# Editing a helical minibinder against a Bacillaceae CPCC domain protein

The target is a cysteine-rich CPCC domain-containing protein from Bacillaceae, or possibly one domain of it.

Target sequence: MLKDVCDCEFTNSFKLEADFVADPIWCNICGWNLDIDDFPLTDNLKDELYQWTKQYKKIPINEHNEIGQNLTGKVQEELGTEYRIILIPDK

Starting binder, 68 residues: MSKRQRREIMRVLSRKFIMLLSYYYRLRNSSNMSKAKEKQLAIIAKQMRRIKEAMKEIIEEELAEANQ

The site is mostly loops, and it is strongly acidic. Target D4, D7, D19, D23, D35 and D38 supply the charge, while F20, V21, A22, W32 and L34 offer nonpolar surface. The binder's first helix meets the target from D19 to V21. Its second helix makes most of the contacts, running from target D4 and D7, past W32 to D35, and on to V21 and D23. All structures and outcomes here are computed by a structure prediction model, not measured, and real binding may differ.

## 1. I51W

Binder I51, on the second helix, rests against target V21, and this variant replaces it with tryptophan. The prediction for I51W: no appreciable change in binding.

The indole only grazes V21, and binder S34 loses its hydrogen bond to target D7. The added bulk apparently finds little to pack against. The starting design remains the incumbent, the best design so far.

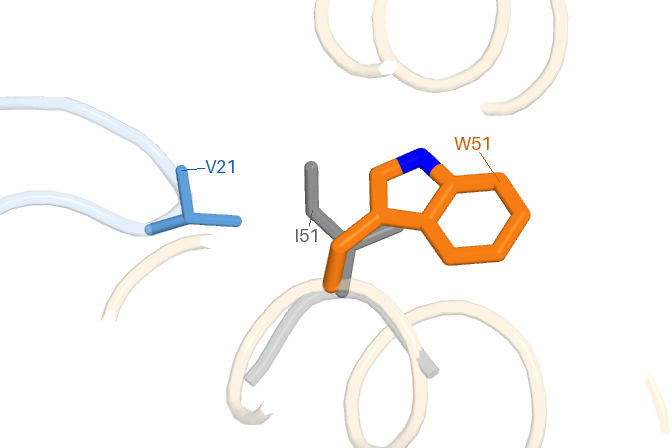
I51W beside target V21, with the old side chain in gray, the new one in orange and the target in blue. Each close-up shows one of several predicted models, with close polar atoms joined by dashes; some don't hold up in repeat predictions, and the text doesn't count them.

## 2. Q40T

Binder Q40, on the second helix, lies against target W32. Per the model, binding after Q40T moves downward relative to the incumbent.

The variant cannot be placed on the target with confidence, so there are no new contacts to interpret. Threonine is short and branched at the beta carbon, and it may both fall short of W32 and sit poorly in the helix. Q40 stays.

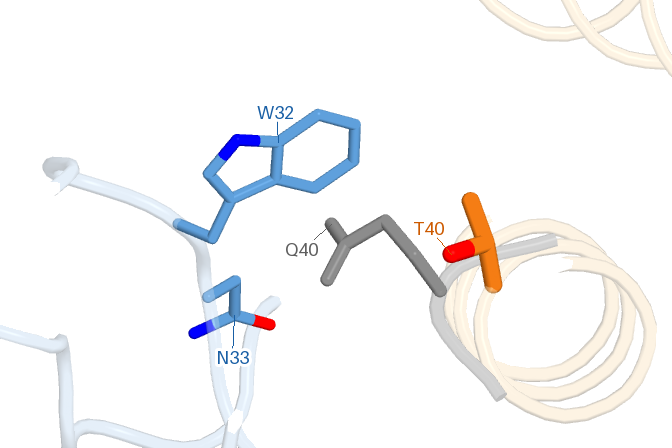
Q40T with target W32 and N33.

## 3. K16A

On the first helix, binder K16 forms a salt bridge with target D19 and leans on V21. K16A is predicted to render the binder far less potent at binding the target.

No reliable bound arrangement emerges. A methyl group cannot pair with D19 and offers V21 little surface, so the first helix probably loses an anchor. The edit is dropped.

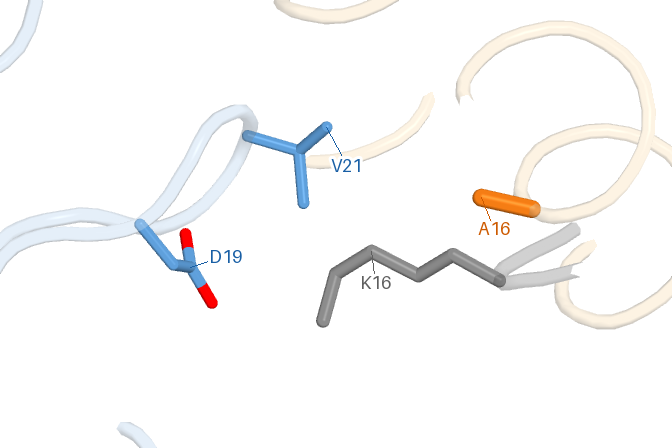
K16A with target D19 and V21.

## 4. K37H

Binder K37, near the start of the second helix, touches target D7. With K37H, the computed result is essentially unchanged binding.

Histidine contacts target W32 instead. The lysine has no salt bridge with D7 to lose, so this may be an even exchange of modest packing contacts. The incumbent keeps K37.

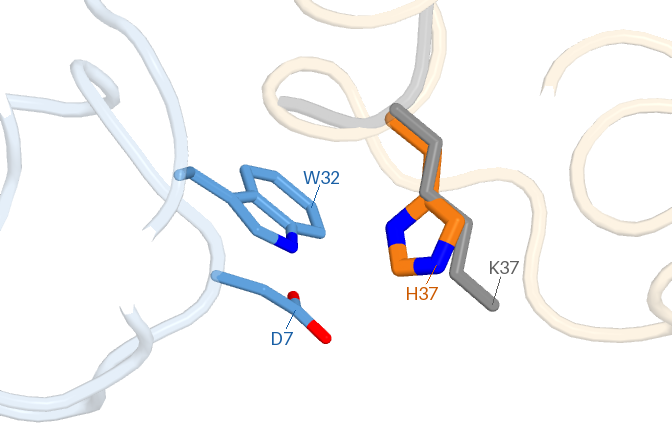
K37H with target D7 and W32.

## 5. K46R

Midway along the second helix, binder K46 forms salt bridges with target D23 and D35. Per the model, binding moves upward after K46R.

Arginine bridges the same aspartates, while binder A36 slips away from target D7, so new partners do not explain the gain. The broad guanidinium group may simply span the carboxylates with better geometry than a lysine amine can. This variant becomes the incumbent.

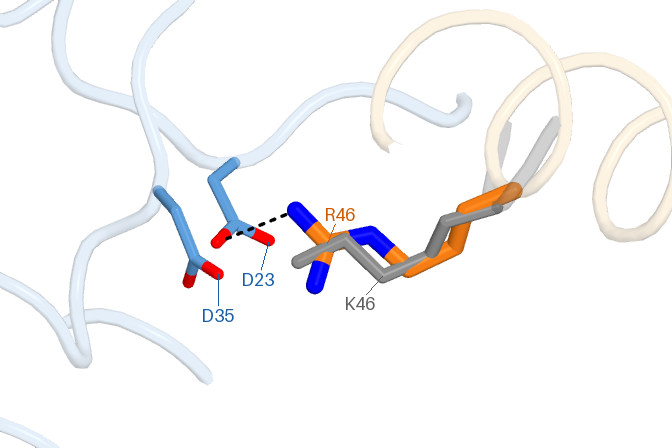
K46R with target D23 and D35.

## 6. A36G

In the new incumbent, binder A36 sits against target D4 and C6 at the start of the second helix. A36G is expected to leave the binder about equally potent at binding the target.

Glycine merely brushes target D7 and W32, and binder K35 comes off D4. That this costs so little suggests the packing here contributes only lightly. A36 is retained.

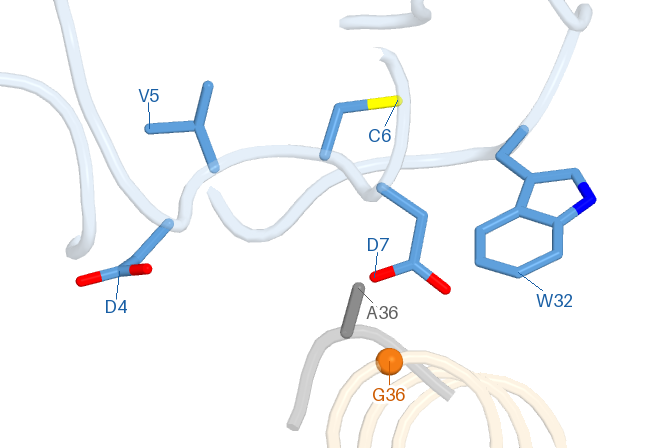
A36G with target D4, V5, C6, D7 and W32.

## 7. K37M

Binder K37, still lying against target D7, now becomes methionine, which is similarly long but uncharged. The prediction for K37M: binding much as before.

Methionine makes only glancing contact with target D7 and W32. Together with the histidine variant, this suggests that the charge at position 37 is dispensable despite the nearby aspartate. The incumbent stands.

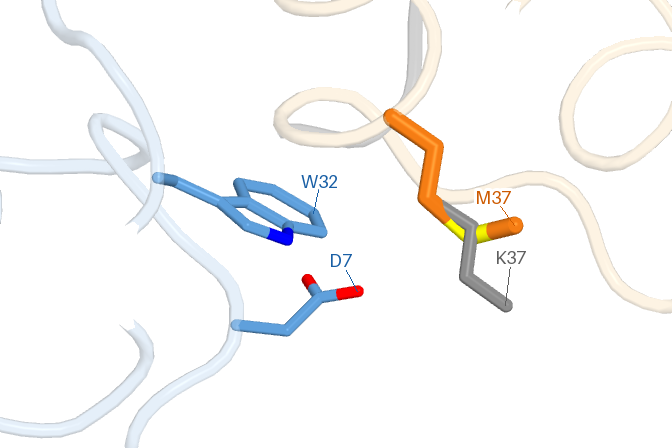
K37M with target D7 and W32.

## 8. Q47V

Binder Q47, on the second helix, packs against target V21 and A22 and hydrogen-bonds to N33, linking separate stretches of the site. After Q47V, modelled binding falls relative to the incumbent.

Valine keeps only the A22 contact. Its side chain cannot hydrogen-bond to N33, which is a likely cause, and beta branching in the helix may add to the cost. The edit is not kept.

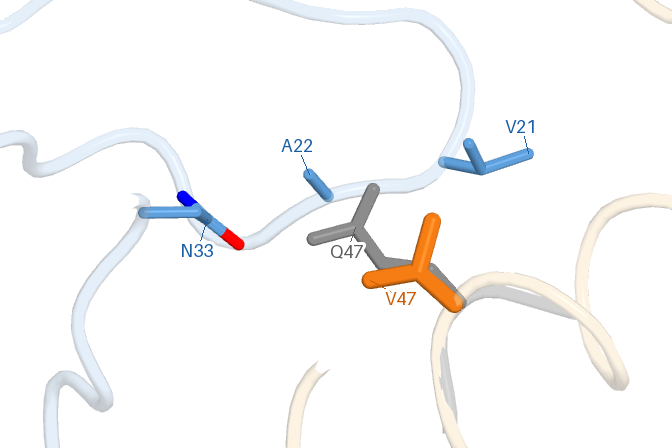
Q47V with target V21, A22 and N33.

## 9. Q47N

The same glutamine, with its contacts to target V21, A22 and N33, is now shortened by a methylene. Q47N is predicted to make the binder more potent at binding the target.

Like valine, asparagine holds A22 and gives up V21, but it preserves the hydrogen bond to N33. That comparison points to the amide as the useful feature. The contacts do not show why it beats glutamine, though a shorter side chain may have less freedom to lose on binding. Q47N joins K46R in the incumbent.

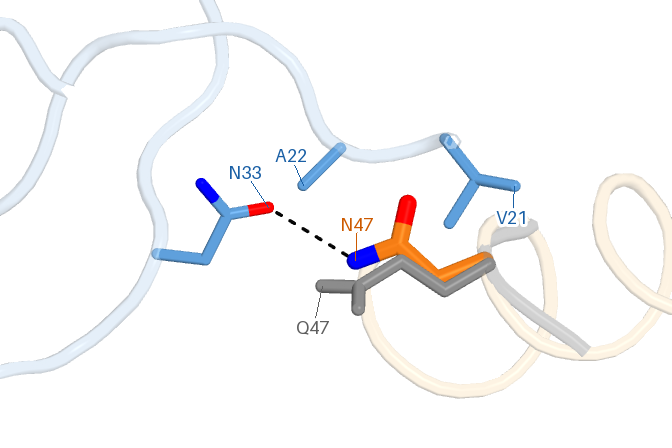
Q47N with target V21, A22 and N33.

## 10. Q40F

Here phenylalanine replaces binder Q40, the residue lying on target W32. The computed outcome of Q40F: a worse binder.

The ring still contacts W32, and binder R46 gains a hydrogen bond to target N33. However, the incumbent's hydrogen bonds from binder Y23 to target W32 and from binder S34 to target D7 disappear, as does the contact of binder K35 with target D4. Accommodating the ring seems to shift this end of the interface. Q40 stays.

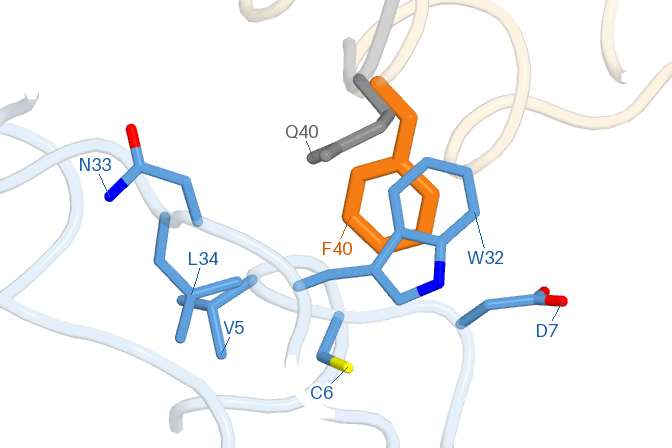
Q40F with target V5 to D7 and W32 to L34.

## 11. I51A

Binder I51, which rests on target V21, is trimmed to alanine. Per the model, binding after I51A moves neither clearly up nor down.

Alanine scarcely reaches V21. Since both a larger and a smaller residue loosen this contact without evident penalty, it is probably peripheral. The incumbent keeps I51.

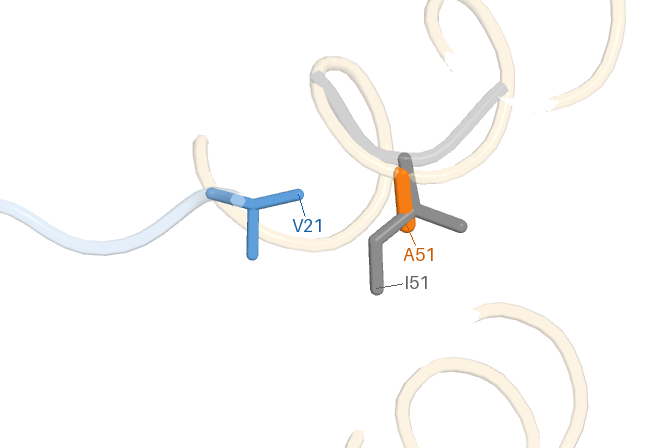
I51A with target V21.

## 12. R50M

Binder R50, on the second helix, lies along target V21, hydrogen-bonds to its backbone and forms a salt bridge with D23. R50M is expected to render the binder far less potent at binding the target.

Methionine retains the V21 packing but none of the polar interactions. Binder K39 gains packing and a salt bridge with target D35, which does not make up the loss. The value of R50 therefore appears to lie in its guanidinium group, and the arginine is retained.

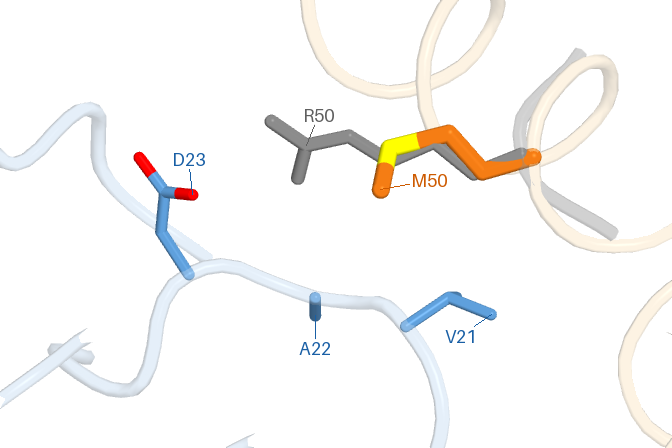
R50M with target V21, A22 and D23.

## 13. Q40M

Binder Q40, against target W32, is now exchanged for methionine, a flexible nonpolar residue of similar size. The prediction for Q40M: weaker binding.

Methionine maintains the W32 contact, and binder R46 adds packing on target D23 and a hydrogen bond to N33. Meanwhile binder S34 loses its hydrogen bond to target D7, and binder K35 and A36 leave target D4. As with phenylalanine, touching W32 is not enough. Glutamine's combination of reach and polarity, which threonine also lacks, may keep this region seated. The edit is dropped.

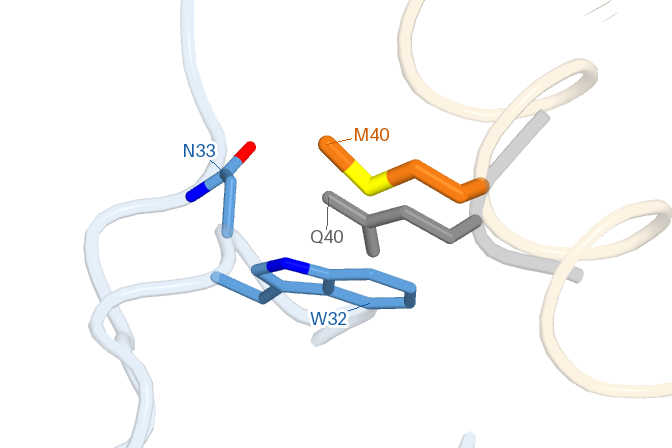
Q40M with target W32 and N33.

## 14. K16Y

In the incumbent, binder K16 on the first helix engages the target through its salt bridge with D19. After K16Y, modelled binding moves upward.

Tyrosine hydrogen-bonds to D19 and packs against both D19 and V21. Elsewhere, binder K39 gains packing and a salt bridge with target D35, and binder N47 reaches target V21. Read alongside the alanine variant, this suggests that position 16 needs reach and a hydrogen-bond donor more than a positive charge. K16Y is carried forward.

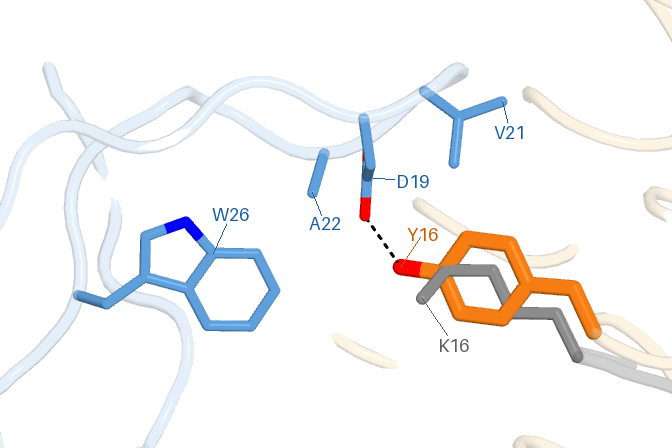
K16Y with target D19, V21, A22 and W26.

## 15. A54Y

Binder A54, farther along the second helix, has no persistent contact with the target. A54Y is predicted to leave the binder about as potent at binding as the incumbent.

The tyrosine does reach target F20. The first helix already packs on that ring, so further coverage may add little. The edit is not adopted.

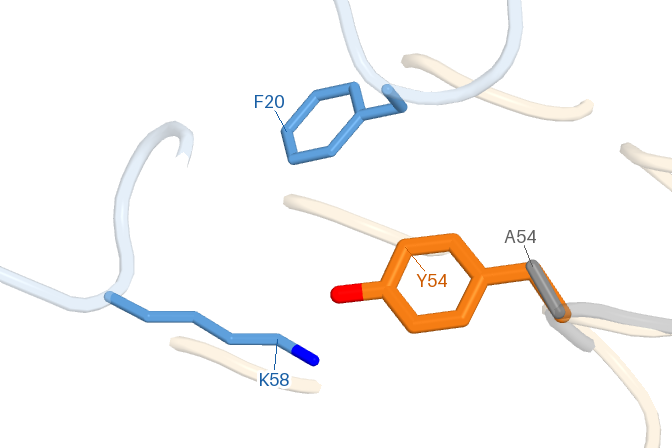
A54Y with target F20 and K58.

## 16. E53D

Binder E53, also on the second helix, makes no lasting contact with the target. The computed result of E53D: no real change in binding.

Aspartate likewise stays clear of the target. Shortening an unengaged side chain while keeping its charge presumably leaves the interface undisturbed, and E53 stays.

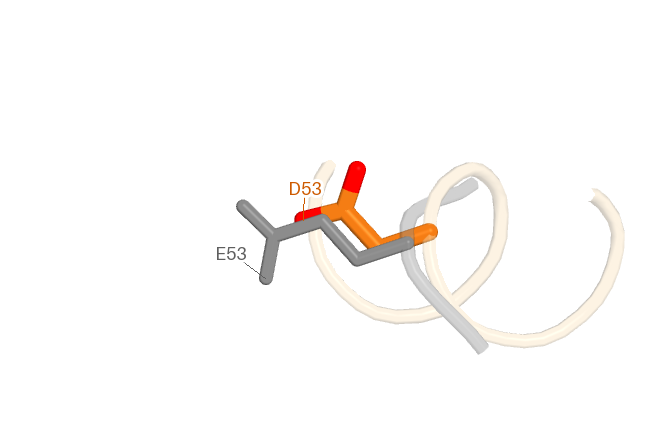
E53D, with no target residue near enough to be drawn.

## The final design and what the target wants

The best design overall carries K46R, Q47N and K16Y, and it is predicted to bind far better than the starting design, with a confidently modelled interface.

Final sequence: MSKRQRREIMRVLSRYFIMLLSYYYRLRNSSNMSKAKEKQLAIIARNMRRIKEAMKEIIEEELAEANQ

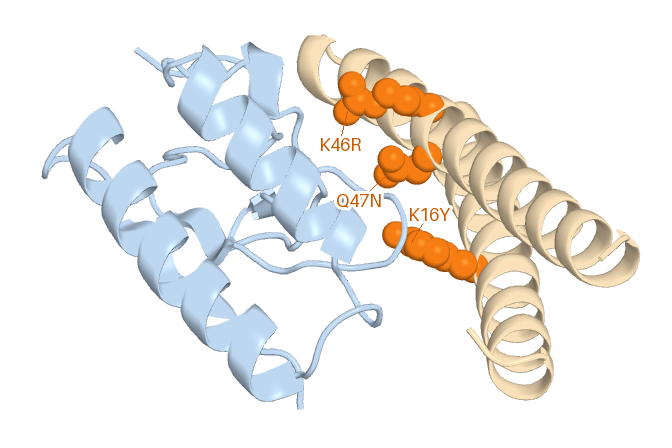
The final complex, with the target in pale blue, the binder in pale orange and the side chains that differ from the start as orange spheres.

The predictions favor a binder that makes well-placed polar contacts with target D19 to D23 and N33 to D35, with binder positions 16, 40, 46, 47 and 50 carrying the interface. They favor arginine at 46, between target D23 and D35, and arginine at 50, for target D23 and the V21 backbone. Position 47 does best with an amide for target N33, asparagine ahead of glutamine. Position 16 suits a long donor for target D19 that also covers V21, tyrosine ahead of lysine. At 40, against target W32, glutamine beats every replacement tried.

In the final model, binder I9, V12 and L13 cover target F20, binder I43 lies across target N33 to D35, and binder K39 pairs with target D35 and D38. Binder Y23 and S34 hydrogen-bond to target W32 and D7, respectively. None of these positions is edited, so their importance is untested. Binder positions 36, 37, 51, 53 and 54 tolerate the edits tried without clear gain.

The predictions argue against cutting position 16 back to alanine or replacing the polar groups at 40, 47 and 50 with nonpolar ones, even where some packing survives. Extra aromatic bulk at 51 or 54 brings no predicted benefit.